# Substitutions in a nanobody against a glutaredoxin domain-containing protein

The target is a bacterial glutaredoxin domain-containing protein: MRITMVKKKLRDGSDCRKCEEVTEYLRGRGLWERIDEVIWAEEGNPDSPGVILGERLGVERAPFFVVRDDAGEVVYTSVLQLAQRLGQSVSTADRARDVDPDDVGGI

The starting nanobody, numbered sequentially along its chain, is: QLQLVESGGGLVQAGGSLRLSCTASGSANLMGWFRQGPGKEREFVASINLRNGKIYYVDSVKGRFTISRDNAKNTLYLQMNSLKSEDTAVYYCAAYKFSGGVRRSHWGKGTRVTVSS

All structures and outcomes here come from computation, and none has been measured in the laboratory.

## p.Arg104Tyr

In the starting nanobody, which serves as the template, Arg104 rests against target Val74. What happens with tyrosine in its place?

Predicted binding is essentially unchanged, and the template keeps arginine. Tyr104 also lies against Val74, so the ring and arginine's hydrocarbon stem probably offer similar nonpolar surfaces.

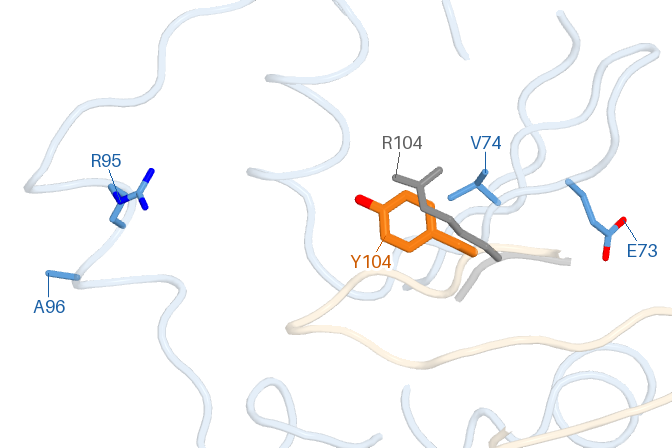
The p.Arg104Tyr site, with the old side chain gray, the new one orange and target residues, including Glu73 and Val74, blue. In every panel, a dashed line is a polar contact in that particular model; the discussion ignores those that don't recur across predictions.

## p.Phe98Met

Binder Phe98 only grazes target Leu57 and Gly58. How does a flexible methionine compare?

The modelled interaction gets far weaker, and the candidate has no reliable placement on the target. Phenylalanine's slight contacts do not explain so large a loss.

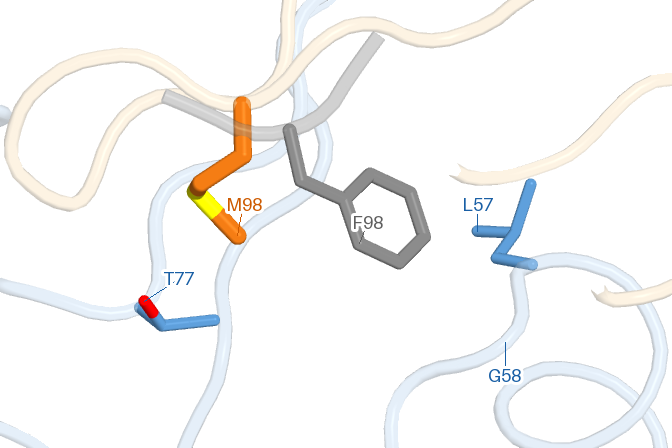
Substitution p.Phe98Met beside target Leu57, Gly58 and Thr77.

## p.Phe98Gln

What if the same Phe98, at the fringe of target Leu57 and Gly58, becomes glutamine?

Predicted binding is stronger, and this candidate becomes the template. Gln98 brushes target Thr77, while binder Arg103 loses its packing against target Val59. An amide may suit this lightly buried spot better than nonpolar phenylalanine or methionine, though the contacts offer little evidence.

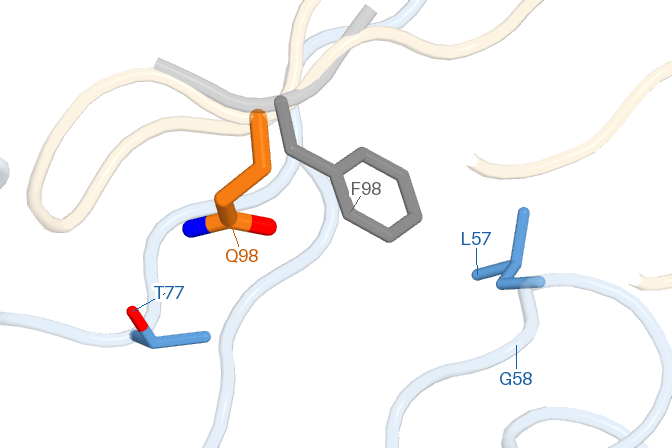
Substitution p.Phe98Gln beside target Leu57, Gly58 and Thr77.

## p.Ser105Asn

Binder Ser105 sits against target Glu73, hydrogen bonding to its backbone through both main chain and hydroxyl. What does asparagine do here?

It makes predicted binding much weaker, leaving no trustworthy complex. The longer amide probably cannot reproduce the hydroxyl's short reach to the target strand.

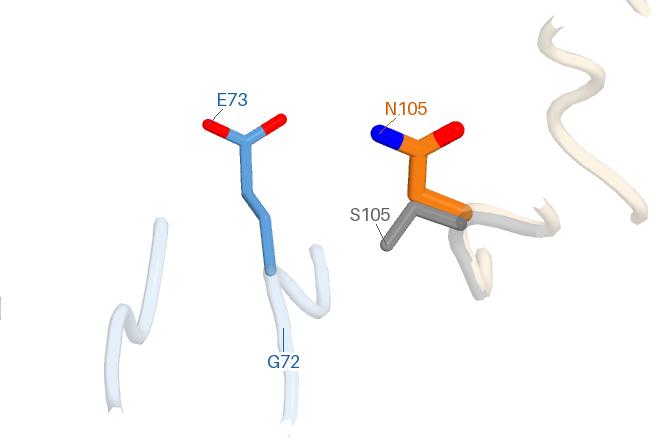
The p.Ser105Asn site with target Gly72 and Glu73.

## p.Tyr96Phe

Binder Tyr96 leans on target Leu57 and hydrogen bonds to target Glu73. What follows from removing its hydroxyl?

The modelled interaction gets weaker, so tyrosine stays. Phe96 still meets Leu57 but loses the bond to Glu73, which suggests that the hydroxyl contributes in its own right.

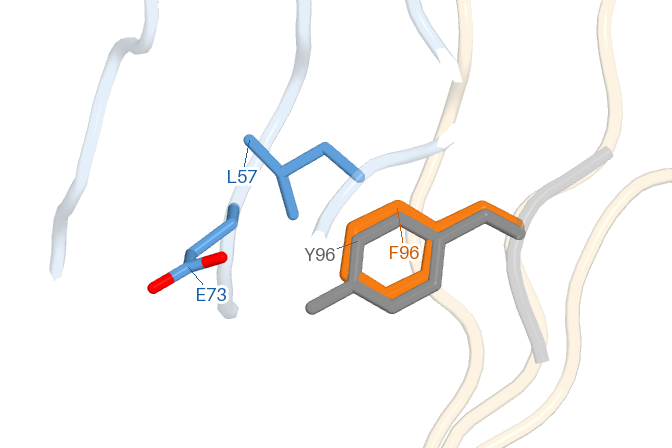
Substitution p.Tyr96Phe near target Leu57 and Glu73.

## p.Gly101Leu

The backbone of binder Gly101 hydrogen bonds to target Thr77 and Gln81. How does adding a leucine side chain affect the candidate?

Predicted binding is far weaker, and the nanobody's position becomes uncertain. A bulky hydrophobic group may be a poor match for these polar neighbours.

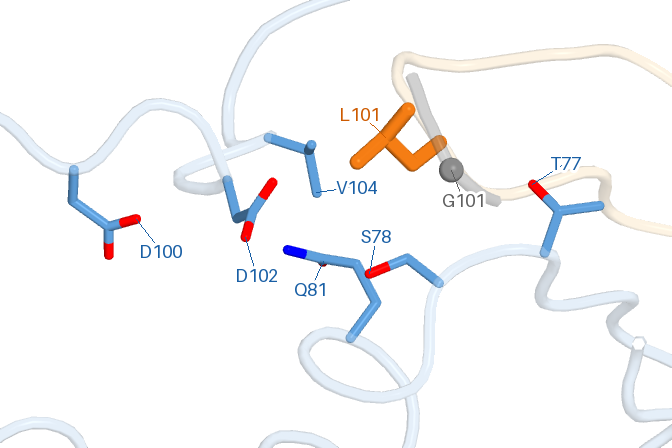
The p.Gly101Leu site with target residues including Thr77, Ser78 and Gln81.

## p.Tyr96Lys

Binder Tyr96 spans target Leu57 and the acidic Glu73. What is the effect of a positively charged lysine?

The modelled interaction gets much weaker. No dependable complex emerges, and the opportunity for charge pairing apparently cannot replace a rigid aromatic ring.

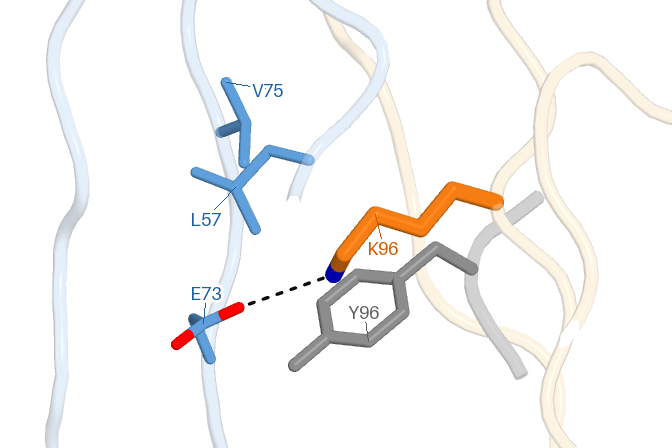
Substitution p.Tyr96Lys among target Leu57, Glu73 and Val75.

## p.Arg103Leu

Binder Arg103 hydrogen bonds to the backbone of target Leu57 and Gly58. It also lies against target Val75, pairing with it backbone to backbone. How does leucine fare?

Predicted binding is stronger, and the substitution enters the template. Leu103 keeps both interactions with Val75 and trades arginine's side-chain hydrogen bonds for packing against Leu57. Elsewhere, binder Ser47 and Gly101 lose hydrogen bonds to target Arg56 and Gln81 respectively, and binder Tyr56 leaves target Ile52. Covering the hydrophobic Leu57 and Val75 plausibly outweighs these losses.

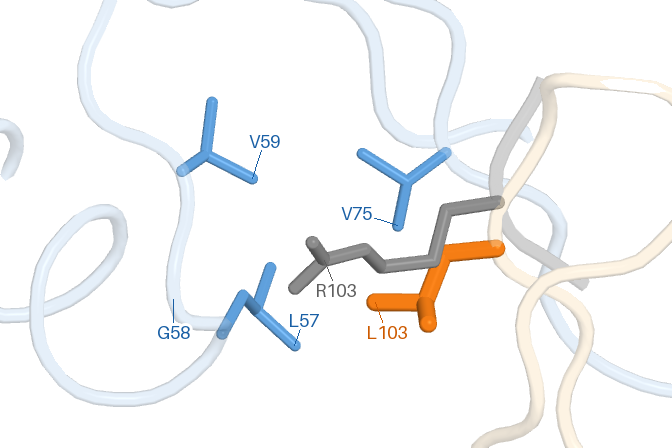
Substitution p.Arg103Leu with target Leu57, Gly58, Val59 and Val75.

## p.Arg104Tyr beside Leu103

Binder Arg104 still contacts target Val74. What does tyrosine do now that its neighbour is leucine?

This time the modelled interaction gets weaker, and arginine is retained. Tyr104 keeps the Val74 contact and binder Tyr96 gains packing against target Glu73, so the contacts do not account for the decline. A substitution's effect can evidently depend on its template.

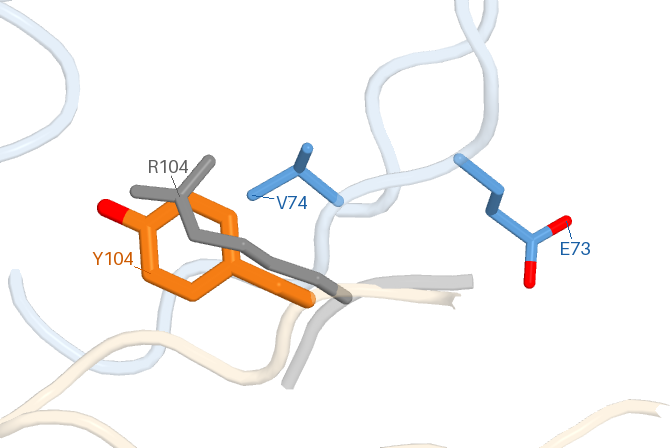
The p.Arg104Tyr site with target Glu73 and Val74.

## p.Tyr56Lys

Binder Tyr56 lies against Glu55 and Arg56 on a target helix. What happens when lysine replaces it?

Predicted binding is far weaker, with no convincing docked arrangement. Lysine lacks the ring's broad face and may be repelled by Arg56, despite the acidic Glu55 nearby.

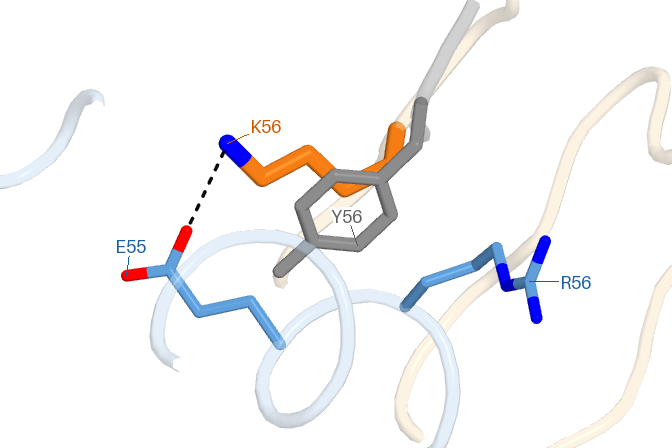
Substitution p.Tyr56Lys beside target Glu55 and Arg56.

## p.Tyr96Arg

Binder Tyr96 still touches target Leu57 and hydrogen bonds to target Glu73. How does arginine compare?

The modelled interaction gets far weaker. Arg96 keeps the Leu57 contact and forms a salt bridge with Glu73, but the nanobody shifts. Binder Arg51 gains packing and a salt bridge with target Glu60, and binder Gln98 hydrogen bonds to target Thr77. Meanwhile, binder Phe44 and Tyr56 lose their packing against target Arg56, as does binder Arg104 against target Val74. The new polar links seemingly cannot repay that loss.

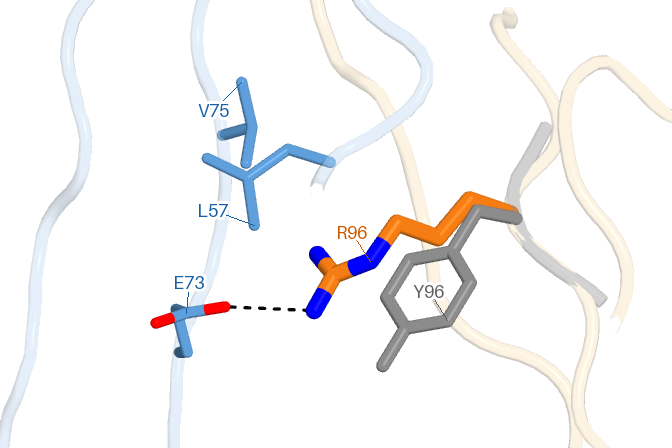
Substitution p.Tyr96Arg near target Leu57, Glu73 and Val75, with the old binder laid onto the new pose.

## p.Tyr56Arg

Binder Tyr56 covers target Glu55 and Arg56. What does arginine, with its flat charged tip, do there?

Much weaker binding is predicted, and the candidate cannot be placed with confidence. As with lysine, the likely cost is exchanging a ring for a positive charge beside Arg56.

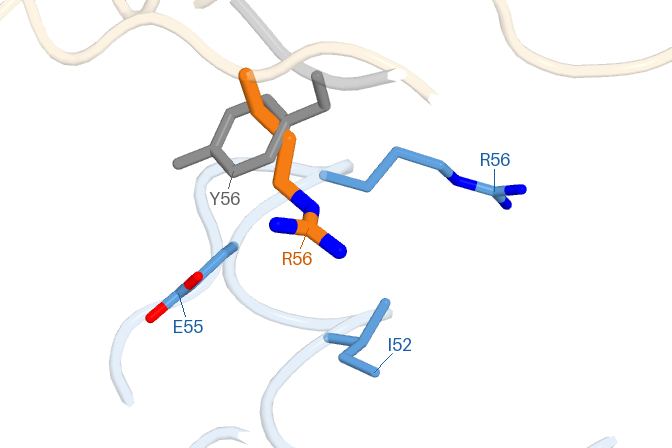
The p.Tyr56Arg site with target Ile52, Glu55 and Arg56.

## p.Leu103Val

Binder Leu103 nestles against target Leu57 and Val75 and pairs with the latter's backbone. What if it is shortened to valine?

The modelled interaction gets much weaker, and no clear binding geometry remains. Valine branches close to the backbone and may be too short to reach both residues.

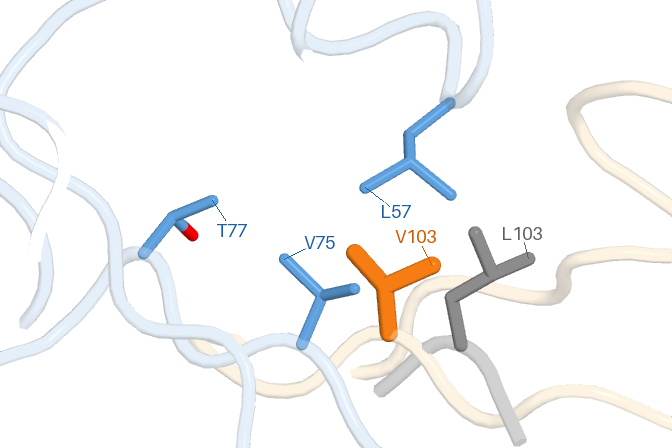
Substitution p.Leu103Val near target Leu57, Val75 and Thr77.

## p.Leu103Phe

And if Leu103, against target Leu57 and Val75, becomes the larger phenylalanine?

Predicted binding is again far weaker, without a reliable complex. A rigid ring may not fit where leucine and flexible arginine do, so shape appears to matter alongside hydrophobicity.

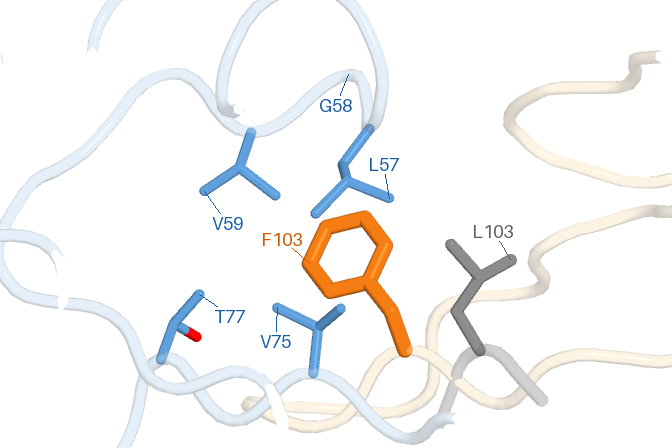
Substitution p.Leu103Phe among target Leu57, Gly58, Val59, Val75 and Thr77.

## p.Ser47Arg

Binder Ser47 makes only glancing contact with target Arg56. What comes of a long arginine here?

The modelled interaction gets far weaker, and the docking is uncertain. Crowding and repulsion from Arg56 are both plausible causes.

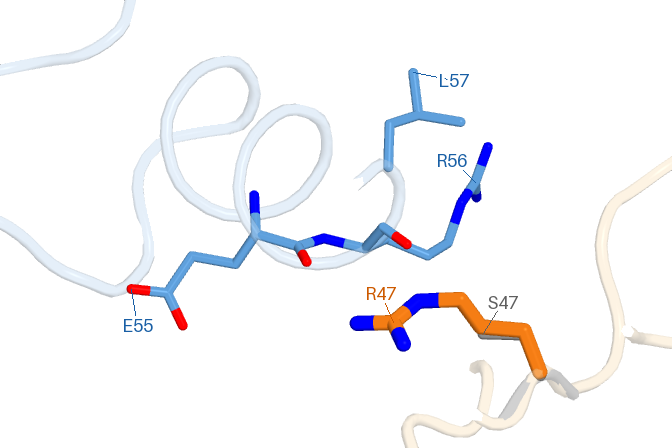
The p.Ser47Arg candidate laid onto the template's pose, with target Glu55, Arg56 and Leu57.

## p.Ser105Tyr

Binder Ser105 remains against target Glu73, hydrogen bonded to its backbone. How does tyrosine, which also bears a hydroxyl, perform?

Predicted binding is much weaker, and no credible placement results. Together with asparagine, this suggests that the closely paired backbones leave room only for a small side chain.

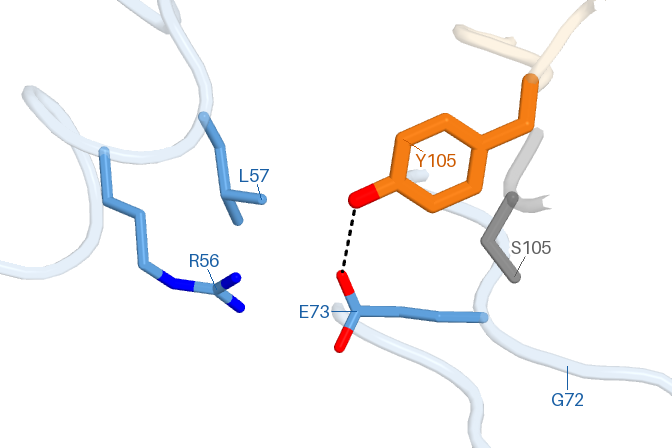
Substitution p.Ser105Tyr with target Arg56, Leu57, Gly72 and Glu73.

## p.Gly101Asp

In the current template, binder Gly101 merely skims target Gln81. What does aspartate change?

The modelled interaction gets stronger, and the substitution is kept. Asp101 hydrogen bonds through its backbone to target Thr77. Its carboxylate may suit the polar surroundings better than leucine and help position the loop, although leucine was tested in an earlier template.

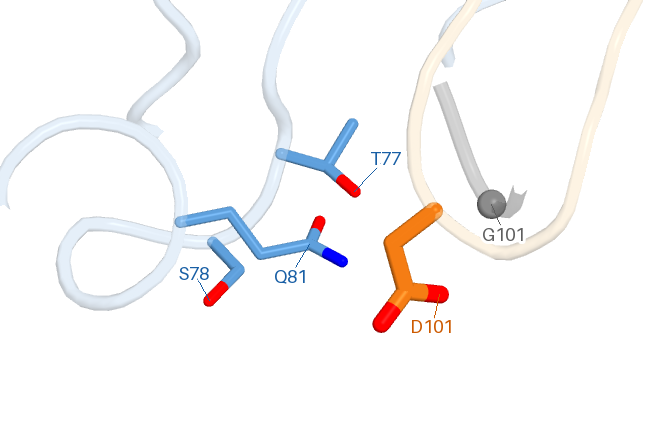
Substitution p.Gly101Asp beside target Thr77, Ser78 and Gln81.

## p.Phe98Gln, p.Gly101Asp and p.Arg103Leu together

The best candidate carries these three substitutions, and its predicted binding is far stronger than the starting nanobody's, with a confidently modelled interface.

Its sequence is: QLQLVESGGGLVQAGGSLRLSCTASGSANLMGWFRQGPGKEREFVASINLRNGKIYYVDSVKGRFTISRDNAKNTLYLQMNSLKSEDTAVYYCAAYKQSGDVLRSHWGKGTRVTVSS

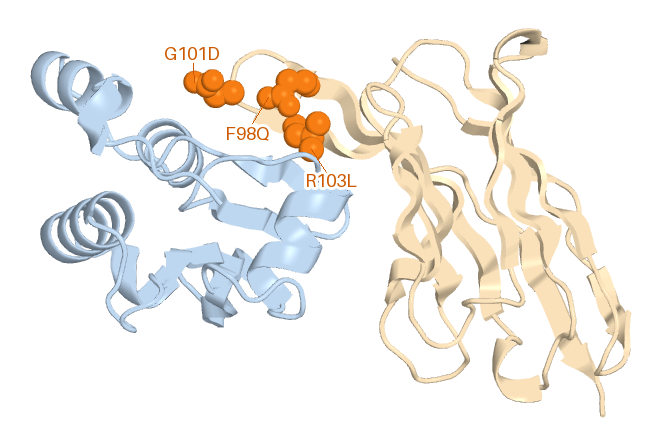
The whole final complex, with the target pale blue, the binder pale orange and the substituted side chains as orange spheres.

The predictions favor a binder that pairs its backbone with the target strand at Glu73 and Val75 while covering target Leu57. On the binder, this calls for a small serine at 105, a medium-sized hydrophobic leucine at 103, and a tyrosine at 96 that supplies both ring and hydroxyl. Binder Tyr56 provides a favored aromatic face against the target helix, while polar Gln98 and Asp101 are preferred near target Thr77.

Binder Leu30, Phe44 and Val102 add packing against target Leu57, Arg56 and Tyr76 respectively, though alternatives are untested. Binder Arg104 covers target Val74, where tyrosine brings no gain.

The predictions disfavor positive charge at binder positions 47, 56 and 96, larger residues at 105, valine or phenylalanine at 103, methionine at 98 and leucine at 101. They also argue against gaining salt bridges at the expense of established packing.